Nanobody substitutions against the MarR repressor

The starting design is a nanobody modelled against the DNA-binding transcriptional repressor MarR from the Bacteroidota/Chlorobiota group. All structures and binding effects here are computed rather than measured, and they may be mistaken.

Target sequence: MFSMKTSENIISDYFSNLEFTLKSYKKHLSSIFDKSSILITPDQWQVLDIIVNHKDIKYSEIAVISGKDIASVNRIIDLLNQKGYVSRQTDPNNRRRVILGVSNDGVKIHKRAGELINIESKKLLDGFKEKRIIKAGKDV

Starting nanobody: EVQLVESGGGLVQAGGSLRLSCAASGSISSIVYIGWYRQAPGKQRVVVASISSGGNIYYSNSVKGRFTISRDNAKNTVYLQMNSLKPEDTAVYYCWLELEGNPAYWGQGTQVTVSS

The two are predicted to dock like this:
């Protein structure tokens, strides 16, 4: 076959390695959440974080920011609402628009999980600075 | 494709006990959480107790030491033993199952009423 196919295979391998790394990080965060009795997943926290930090955000904007499809965003928001972390109210001026809010419990779990993520991200970044970031910087 | 059926709710005097059961059926894959939420009148639904995929058990502070969550070895049934019940425990109790990839399932709820 052509040398172009060999180059495309190398590029595909880089993206596969990035995907594996992200999945491994999410598994690590899930384990940390579990040990700390944080009863939401990292994907659920990501959506909650977007709602906390963006007033009057639309579902479509959450999808763009999170990189999730709209069906996934809908399922996560439904679940966060059912868990009592996110509230939904129909906009009185536009019945197709939903106004999202965060409950007191939602603020608490967002903060608690965010602190754990910050700690774990710093640990991983420190490890990368010593050995892995220098190596990845040469290759990327 | 998962159905959850709760049973065991009812009316009980303060200080009494109840045991809730939740039978899960359908296509049950990688469980992330299984457990119980409750919703008192006019309040938001809140977690009571759960078992994670790693086997870690969680209890809310309001029920710790009084409630015990357990599951059958077949992994299709979860129980909540509720001892030393208080009027504040009055709520609709929901069985809850969360799978990898964010699908979540809730039972219809079972009423627990604790009279003083």
């Amino acid at each position: 076959m052509f040398s172009m196919k060999t180059s495309e295979n190398i590029i595909s391998d880089y993206f596969s390695n990035l995907e594996f790394t992200l999945k491994s990080y999410k598994k690590h965060l899930s384990s940390i959440f579990d040990k700390s009795s944080i009863l939401i997943t990292p994907d659920q926290w990501q959506v909650l974080d977007i709602i906390v930090n963006h007033k009057d955000i639309k579902y479509s904007e959450i999808a763009v920011i999170s990189g999730k499809d709209i069906a996934s965003v809908n399922r996560i928001i439904d679940l966060l609402n059912q868990k009592g972390y996110v509230s939904r109210q129909t906009d009185p001026n536009n019945r197709r628009r939903v106004i999202l809010g965060v409950s007191n419990d939602g603020v608490k779990i967002h903060k608690r999980a965010g602190e754990l993520i910050n700690i774990e991200s710093k640990k991983l970044l420190d490890g990368f600075k010593e050995k892995r970031i220098i190596k990845a910087g040469k290759d990327v | 494709e998962v159905q959850l059926v709760e049973s065991g709710g009812g009316l009980v005097q303060a200080g009494g006990s109840l045991r809730l059961s939740c039978a899960a059926s359908g296509s049950i894959s990688s469980i992330v959480y299984i457990g119980w939420y409750r919703q008192a009148p006019g309040k938001q639904r809140v977690v009571v107790a759960s078992i994670s995929s790693g086997g870690n058990i969680y209890y809310s502070n309001s029920v710790k030491g009084r409630f015990t969550i357990s599951r059958d070895n077949a992994k299709n049934t979860v129980y909540l033993q509720m001892n030393s019940l208080k009027p504040e425990d009055t709520a609709v109790y929901y069985c809850w199952l969360e799978l990898e990839g964010n699908p979540a399932y809730w039972g219809q709820g079972t009423q627990v009423t604790v009279s003083s």

Residues are numbered sequentially along each chain, without an antibody numbering scheme.

The nanobody covers two neighboring patches. At the first, its CDR2 residues Ser52 and Asn56 hydrogen-bond to target Asp34, while its Tyr33, Val47 and Tyr58 gather around target Leu39 in a loop. At the second, CDR3 meets a largely helical surface. Binder Glu98 forms a salt bridge with target Lys83 and a hydrogen bond with Gln44, and binder Asn102 hydrogen-bonds to target Thr41 and Gln44. The nanobody's Tyr37 and Trp96 also rest against Lys83, and its Trp106 engages target Gln82.

Every substitution is in the nanobody. Each mutant is made from and compared with the working design, the best one so far.

1. Q: What do I31L, Y33R and A104S do together? A: The mutant is predicted to bind worse. In CDR1, Arg33 gives up tyrosine's hydrogen bond to the backbone of target Ile38, gains a salt bridge with Asp34 and stays against Leu39. In CDR3, Ser104 meets target Leu79 as alanine did, while residue 31 has no lasting contact in either form. A polar hydroxyl beside leucine may be a poor match, but the effects cannot be separated.

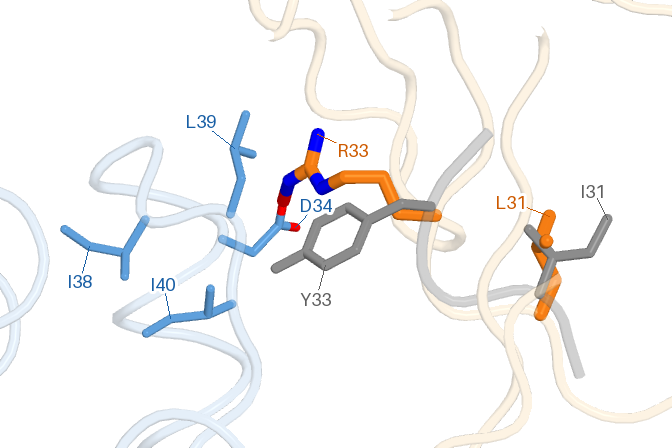
Y33R and I31L near target Asp34, Ile38 and Leu39, with old side chains gray, new ones orange and target residues blue. Each close-up shows one of several predicted models, with close polar atoms joined by dashes; a bond that most other predictions lack is treated as absent in the text.

2. Q: How does the combination I28T, I31L and G54R fare? A: Predicted affinity is higher, and all three join the working design. Gly54 in CDR2 only grazes target Asp34, whereas Arg54 forms a salt bridge with it and lies against target Ser31. Neither CDR1 position holds a contact before or after. The new charge pair is therefore the likeliest explanation, though it is not tested alone.

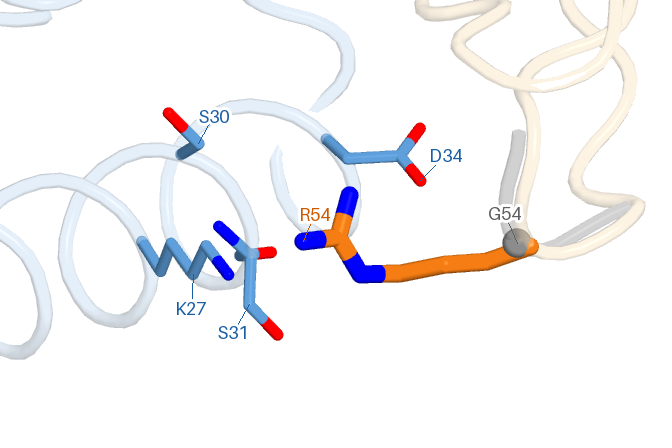
G54R beside target Lys27, Ser30, Ser31 and Asp34.

3. Q: What is the effect of S50T? A: It is disfavored by the calculation. Serine and threonine at this CDR2 position both just brush target Leu39, so the contacts do not explain the result. There may be little room for the added methyl group.

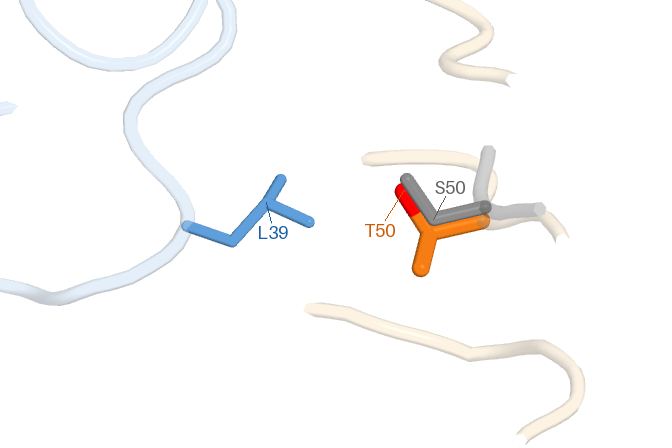
S50T next to target Leu39.

4. Q: What happens with P103T? A: This mutant is predicted to bind much better and becomes the working design. Pro103 in CDR3 has no lasting contact, and Thr103 only skims target Arg75, which seems too little to explain so large a gain. Removing proline frees the backbone and restores an amide hydrogen, perhaps letting the loop settle more comfortably.

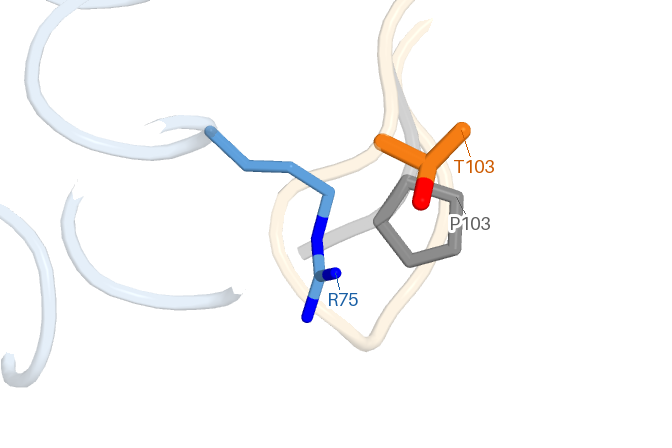
P103T near target Arg75.

5. Q: How do E98N, G101A and N102P affect the design? A: Predicted affinity is far lower, and the nanobody can no longer be placed reliably. Asparagine lacks the charge with which Glu98 pairs with target Lys83, and proline lacks the side-chain amide that Asn102 offers target Thr41 and Gln44. Replacing Gly101, which grazes target Arg75, may also restrict CDR3. Any of these could contribute.

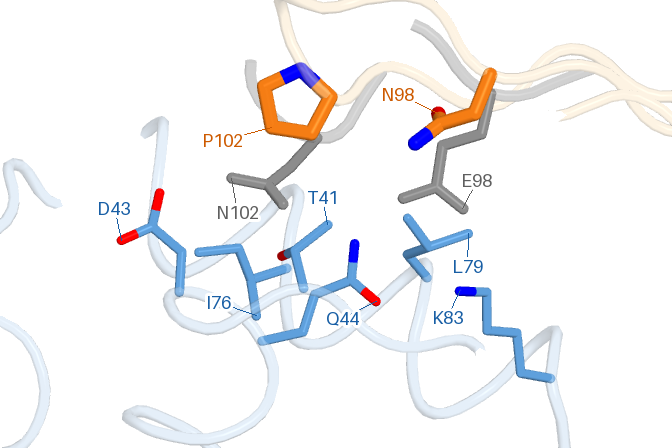
E98N and N102P overlaid on the working design's pose, near target Thr41, Gln44, Ile76 and Lys83.

6. Q: What does S50D do? A: The calculation strongly disfavors it and finds no dependable binding arrangement. Ser50 sits at the edge of target Leu39, where a carboxylate would probably be costly to shield from water. Together with the threonine result, this suggests a site suited to a small, uncharged side chain.

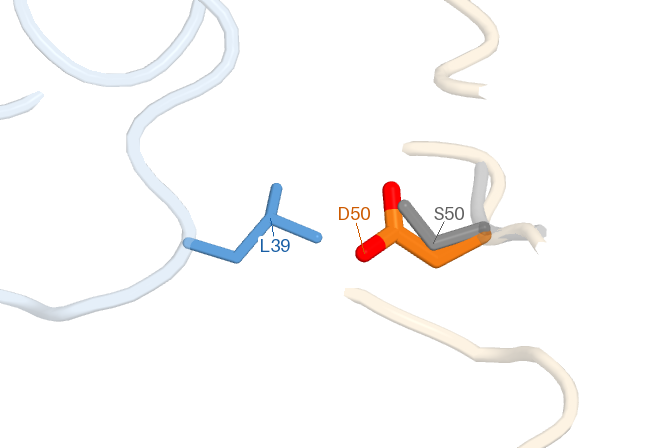
S50D overlaid on the working design's pose, beside target Leu39.

7. Q: What follows from pairing N56R with Y58L in CDR2? A: Predicted affinity is lower. Arg56 trades asparagine's hydrogen bond to target Asp34 for a salt bridge and also reaches Lys35. Leu58 keeps tyrosine's contacts with target Ser37 and Leu39. However, binder Arg54 loses its own salt bridge to Asp34, and binder Asn102 loses its hydrogen bond to target Thr41. The two arginines may be competing for one carboxylate.

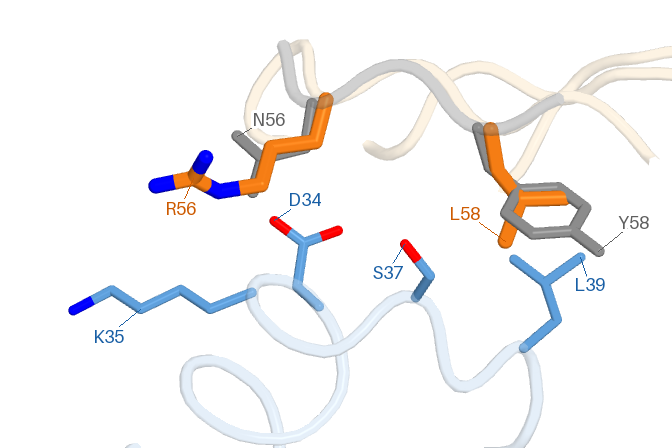
N56R and Y58L with target Asp34, Lys35, Ser37 and Leu39.

8. Q: How does a mutant with Y33P and R54I compare? A: It is predicted to bind much worse. Pro33 keeps neither of tyrosine's contacts, with target Ile38 and Leu39. Ile54 touches target Asp34 but cannot form arginine's salt bridge, and it no longer reaches Ser30 or Ser31. Binder Asn56 also lets go of Asp34, so much of the first patch comes apart.

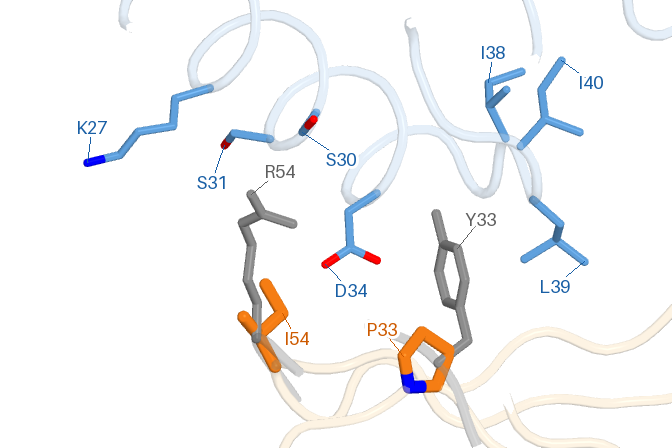
R54I and Y33P near target Ser30, Ser31, Asp34, Ile38 and Leu39.

9. Q: What comes of S52G, E98Y and A104P? A: They are heavily disfavored by the calculation, which leaves the nanobody's position uncertain. Glycine removes the hydroxyl of Ser52, a hydrogen-bond partner of target Asp34. Tyrosine puts a bulky neutral ring where Glu98 pairs with target Lys83, and proline constrains the backbone beside target Leu79. Both patches are altered, so no single cause stands out.

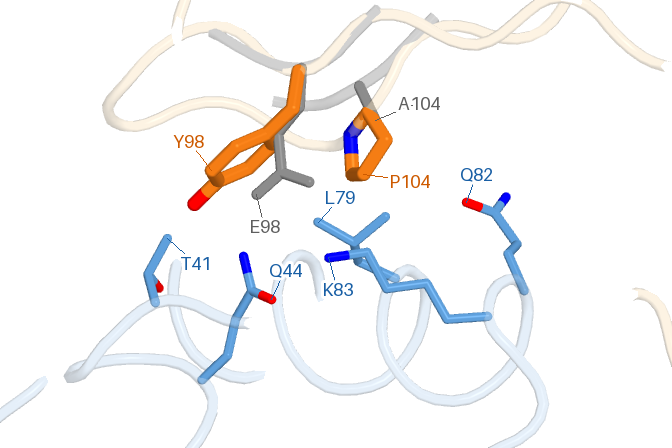
E98Y and A104P overlaid on the working design's pose, near target Gln44, Leu79, Gln82 and Lys83.

10. Q: What do Y58F and N102V change? A: Predicted affinity is much lower. Phe58 preserves the contacts with target Ser37 and Leu39. Val102 stays against target Ile76 and adds Ser72, but its nonpolar side chain cannot replace asparagine's hydrogen bonds to Thr41 and Gln44. That loss is the more plausible cause, although the missing tyrosine hydroxyl could matter too.

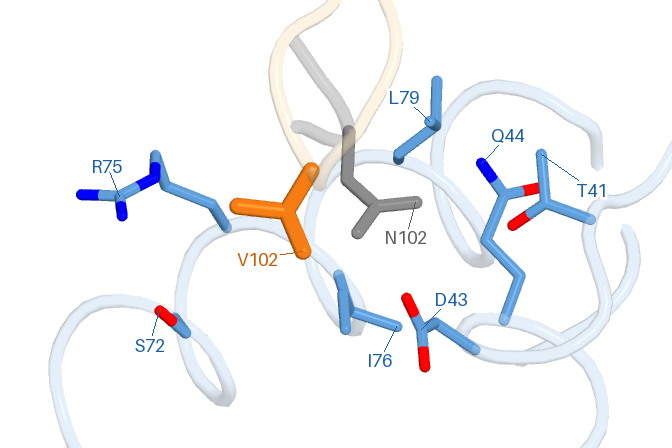
N102V among target Thr41, Gln44, Ser72 and Ile76.

11. Q: What is the result of R54H with Y58L? A: The pair is predicted to bind worse. Histidine, shorter than arginine and mostly neutral, only grazes target Asp34, giving up the salt bridge and the contacts with Ser30 and Ser31. Leu58 still meets target Ser37 and Leu39, and binder Ser50 rests more firmly against Leu39. The lost charge pair may be responsible, but Y58L appears here and in mutant 7, so it could share the blame.

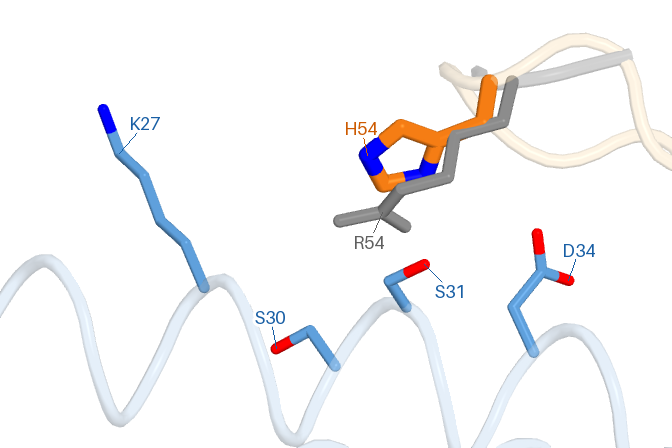
R54H beside target Ser30, Ser31 and Asp34.

12. Q: How do N56Q, E98V and N102D fare together? A: The calculation disfavors them sharply and yields no trustworthy complex. Glutamine lengthens a side chain that hydrogen-bonds to target Asp34, and valine removes Glu98's polar links to target Gln44 and Lys83. Aspartate resembles Asn102 in shape, but its charged side chain cannot normally donate a hydrogen bond. Their separate costs are unknown.

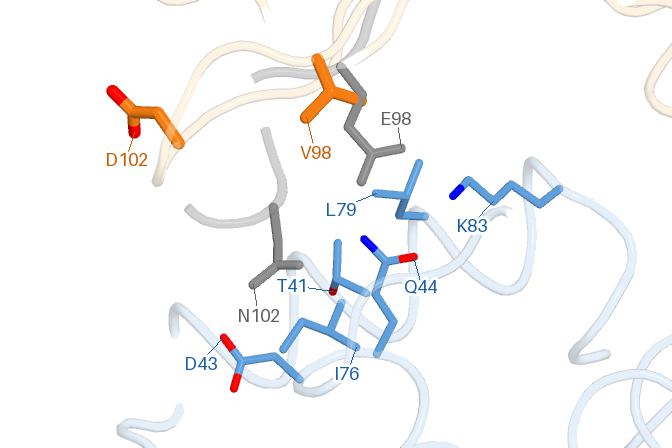
N102D and E98V overlaid on the working design's pose, near target Thr41, Asp43, Gln44 and Lys83.

13. Q: What does Y33H do on its own? A: Predicted affinity is about the same, and the working design keeps tyrosine. His33 makes only light contact with target Asp34 and Leu39 and lacks the hydrogen bond to the Ile38 backbone. That bond therefore appears dispensable.

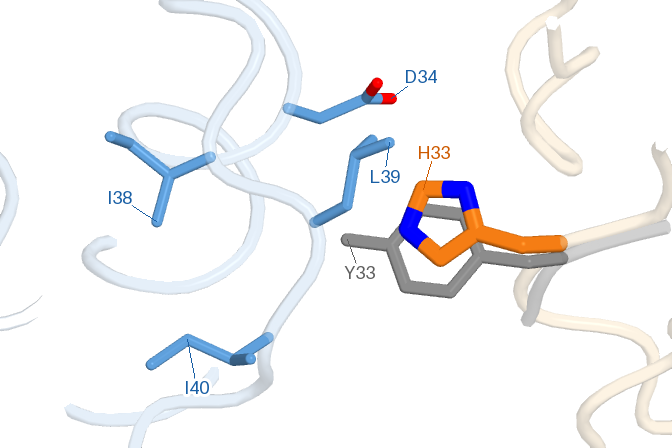
Y33H near target Asp34, Ile38 and Leu39.

14. Q: What happens with R54Y, E98N and G101Y? A: This mutant is predicted to bind far worse, with no reliable placement on the target. It removes the charges behind two salt bridges, from binder Arg54 to target Asp34 and from binder Glu98 to target Lys83. It also puts a large ring in place of glycine near target Arg75. Every mutant lacking Glu98 has lost its placement, which suggests an anchoring role, though each carries other substitutions.

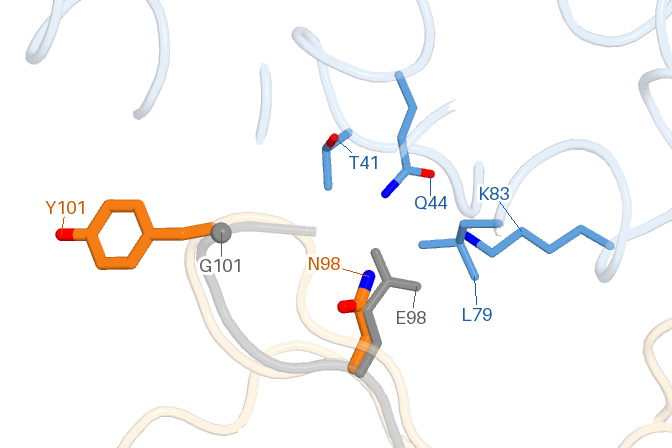
E98N and G101Y overlaid on the working design's pose, near target Thr41, Gln44, Leu79 and Lys83.

15. Q: What is the effect of Y33R with A104I? A: The calculation favors the pair, and both are kept. Arg33 again replaces the bond to target Ile38 with a salt bridge to Asp34 while touching Leu39, and binder Arg54 retains its own bridge. Where Ala104 meets target Leu79, the larger Ile104 lies against Gln82 and Lys83, plausibly along their hydrocarbon stems. Binder Asn102 loses its hydrogen bond to target Thr41. Y33R also appears in the disfavored mutant 1, so the difference may lie at position 104 or in the other changes made since.

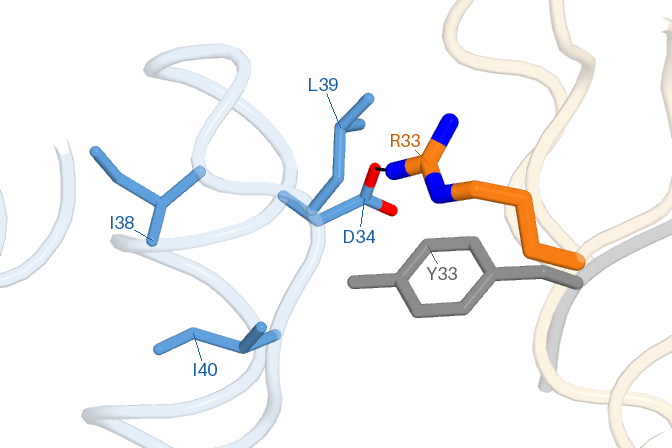
Y33R with target Asp34, Ile38 and Leu39.

Mutant 15 is the best design overall. It carries I28T, I31L, Y33R, G54R, P103T and A104I, has a confidently modelled interface, and is predicted to bind much better than the start.

Final nanobody: EVQLVESGGGLVQAGGSLRLSCAASGSTSSLVRIGWYRQAPGKQRVVVASISSRGNIYYSNSVKGRFTISRDNAKNTVYLQMNSLKPEDTAVYYCWLELEGNTIYWGQGTQVTVSS

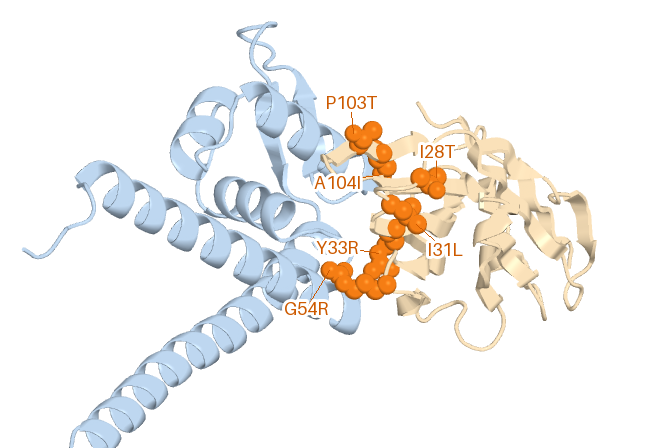
The whole final complex, with the target pale blue, the nanobody pale orange and side chains that differ from the start as orange spheres.

What does this target want from a binder? At target Asp34, the predictions favor positive charges and hydrogen-bond donors, supplied by binder Arg33, Arg54, Ser52 and Asn56. Around target Leu39, they favor nonpolar contact from Val47 and Tyr58, with a small serine at 50. Position 33 also tolerates tyrosine or histidine.

At the second patch, the predictions favor an acidic Glu98 facing target Lys83 and Gln44, and a neutral amide at 102 that also bonds to Gln44. Binder Tyr37, Trp96, Ile104 and Trp106 provide aromatic and nonpolar cover for target Gln82 and Lys83. Binder Gly101 is retained, its backbone hydrogen-bonding to target Arg75 in the final model, and threonine in place of proline at 103 gives the clearest predicted gain from one substitution.

The predictions argue against enlarging or charging position 50. Less certainly, because these changes come in combinations, they also argue against replacing Glu98 or Asn102, removing the charge at 54, adding arginine at 56, shrinking Tyr58 to leucine, or introducing proline at 33, 102 or 104.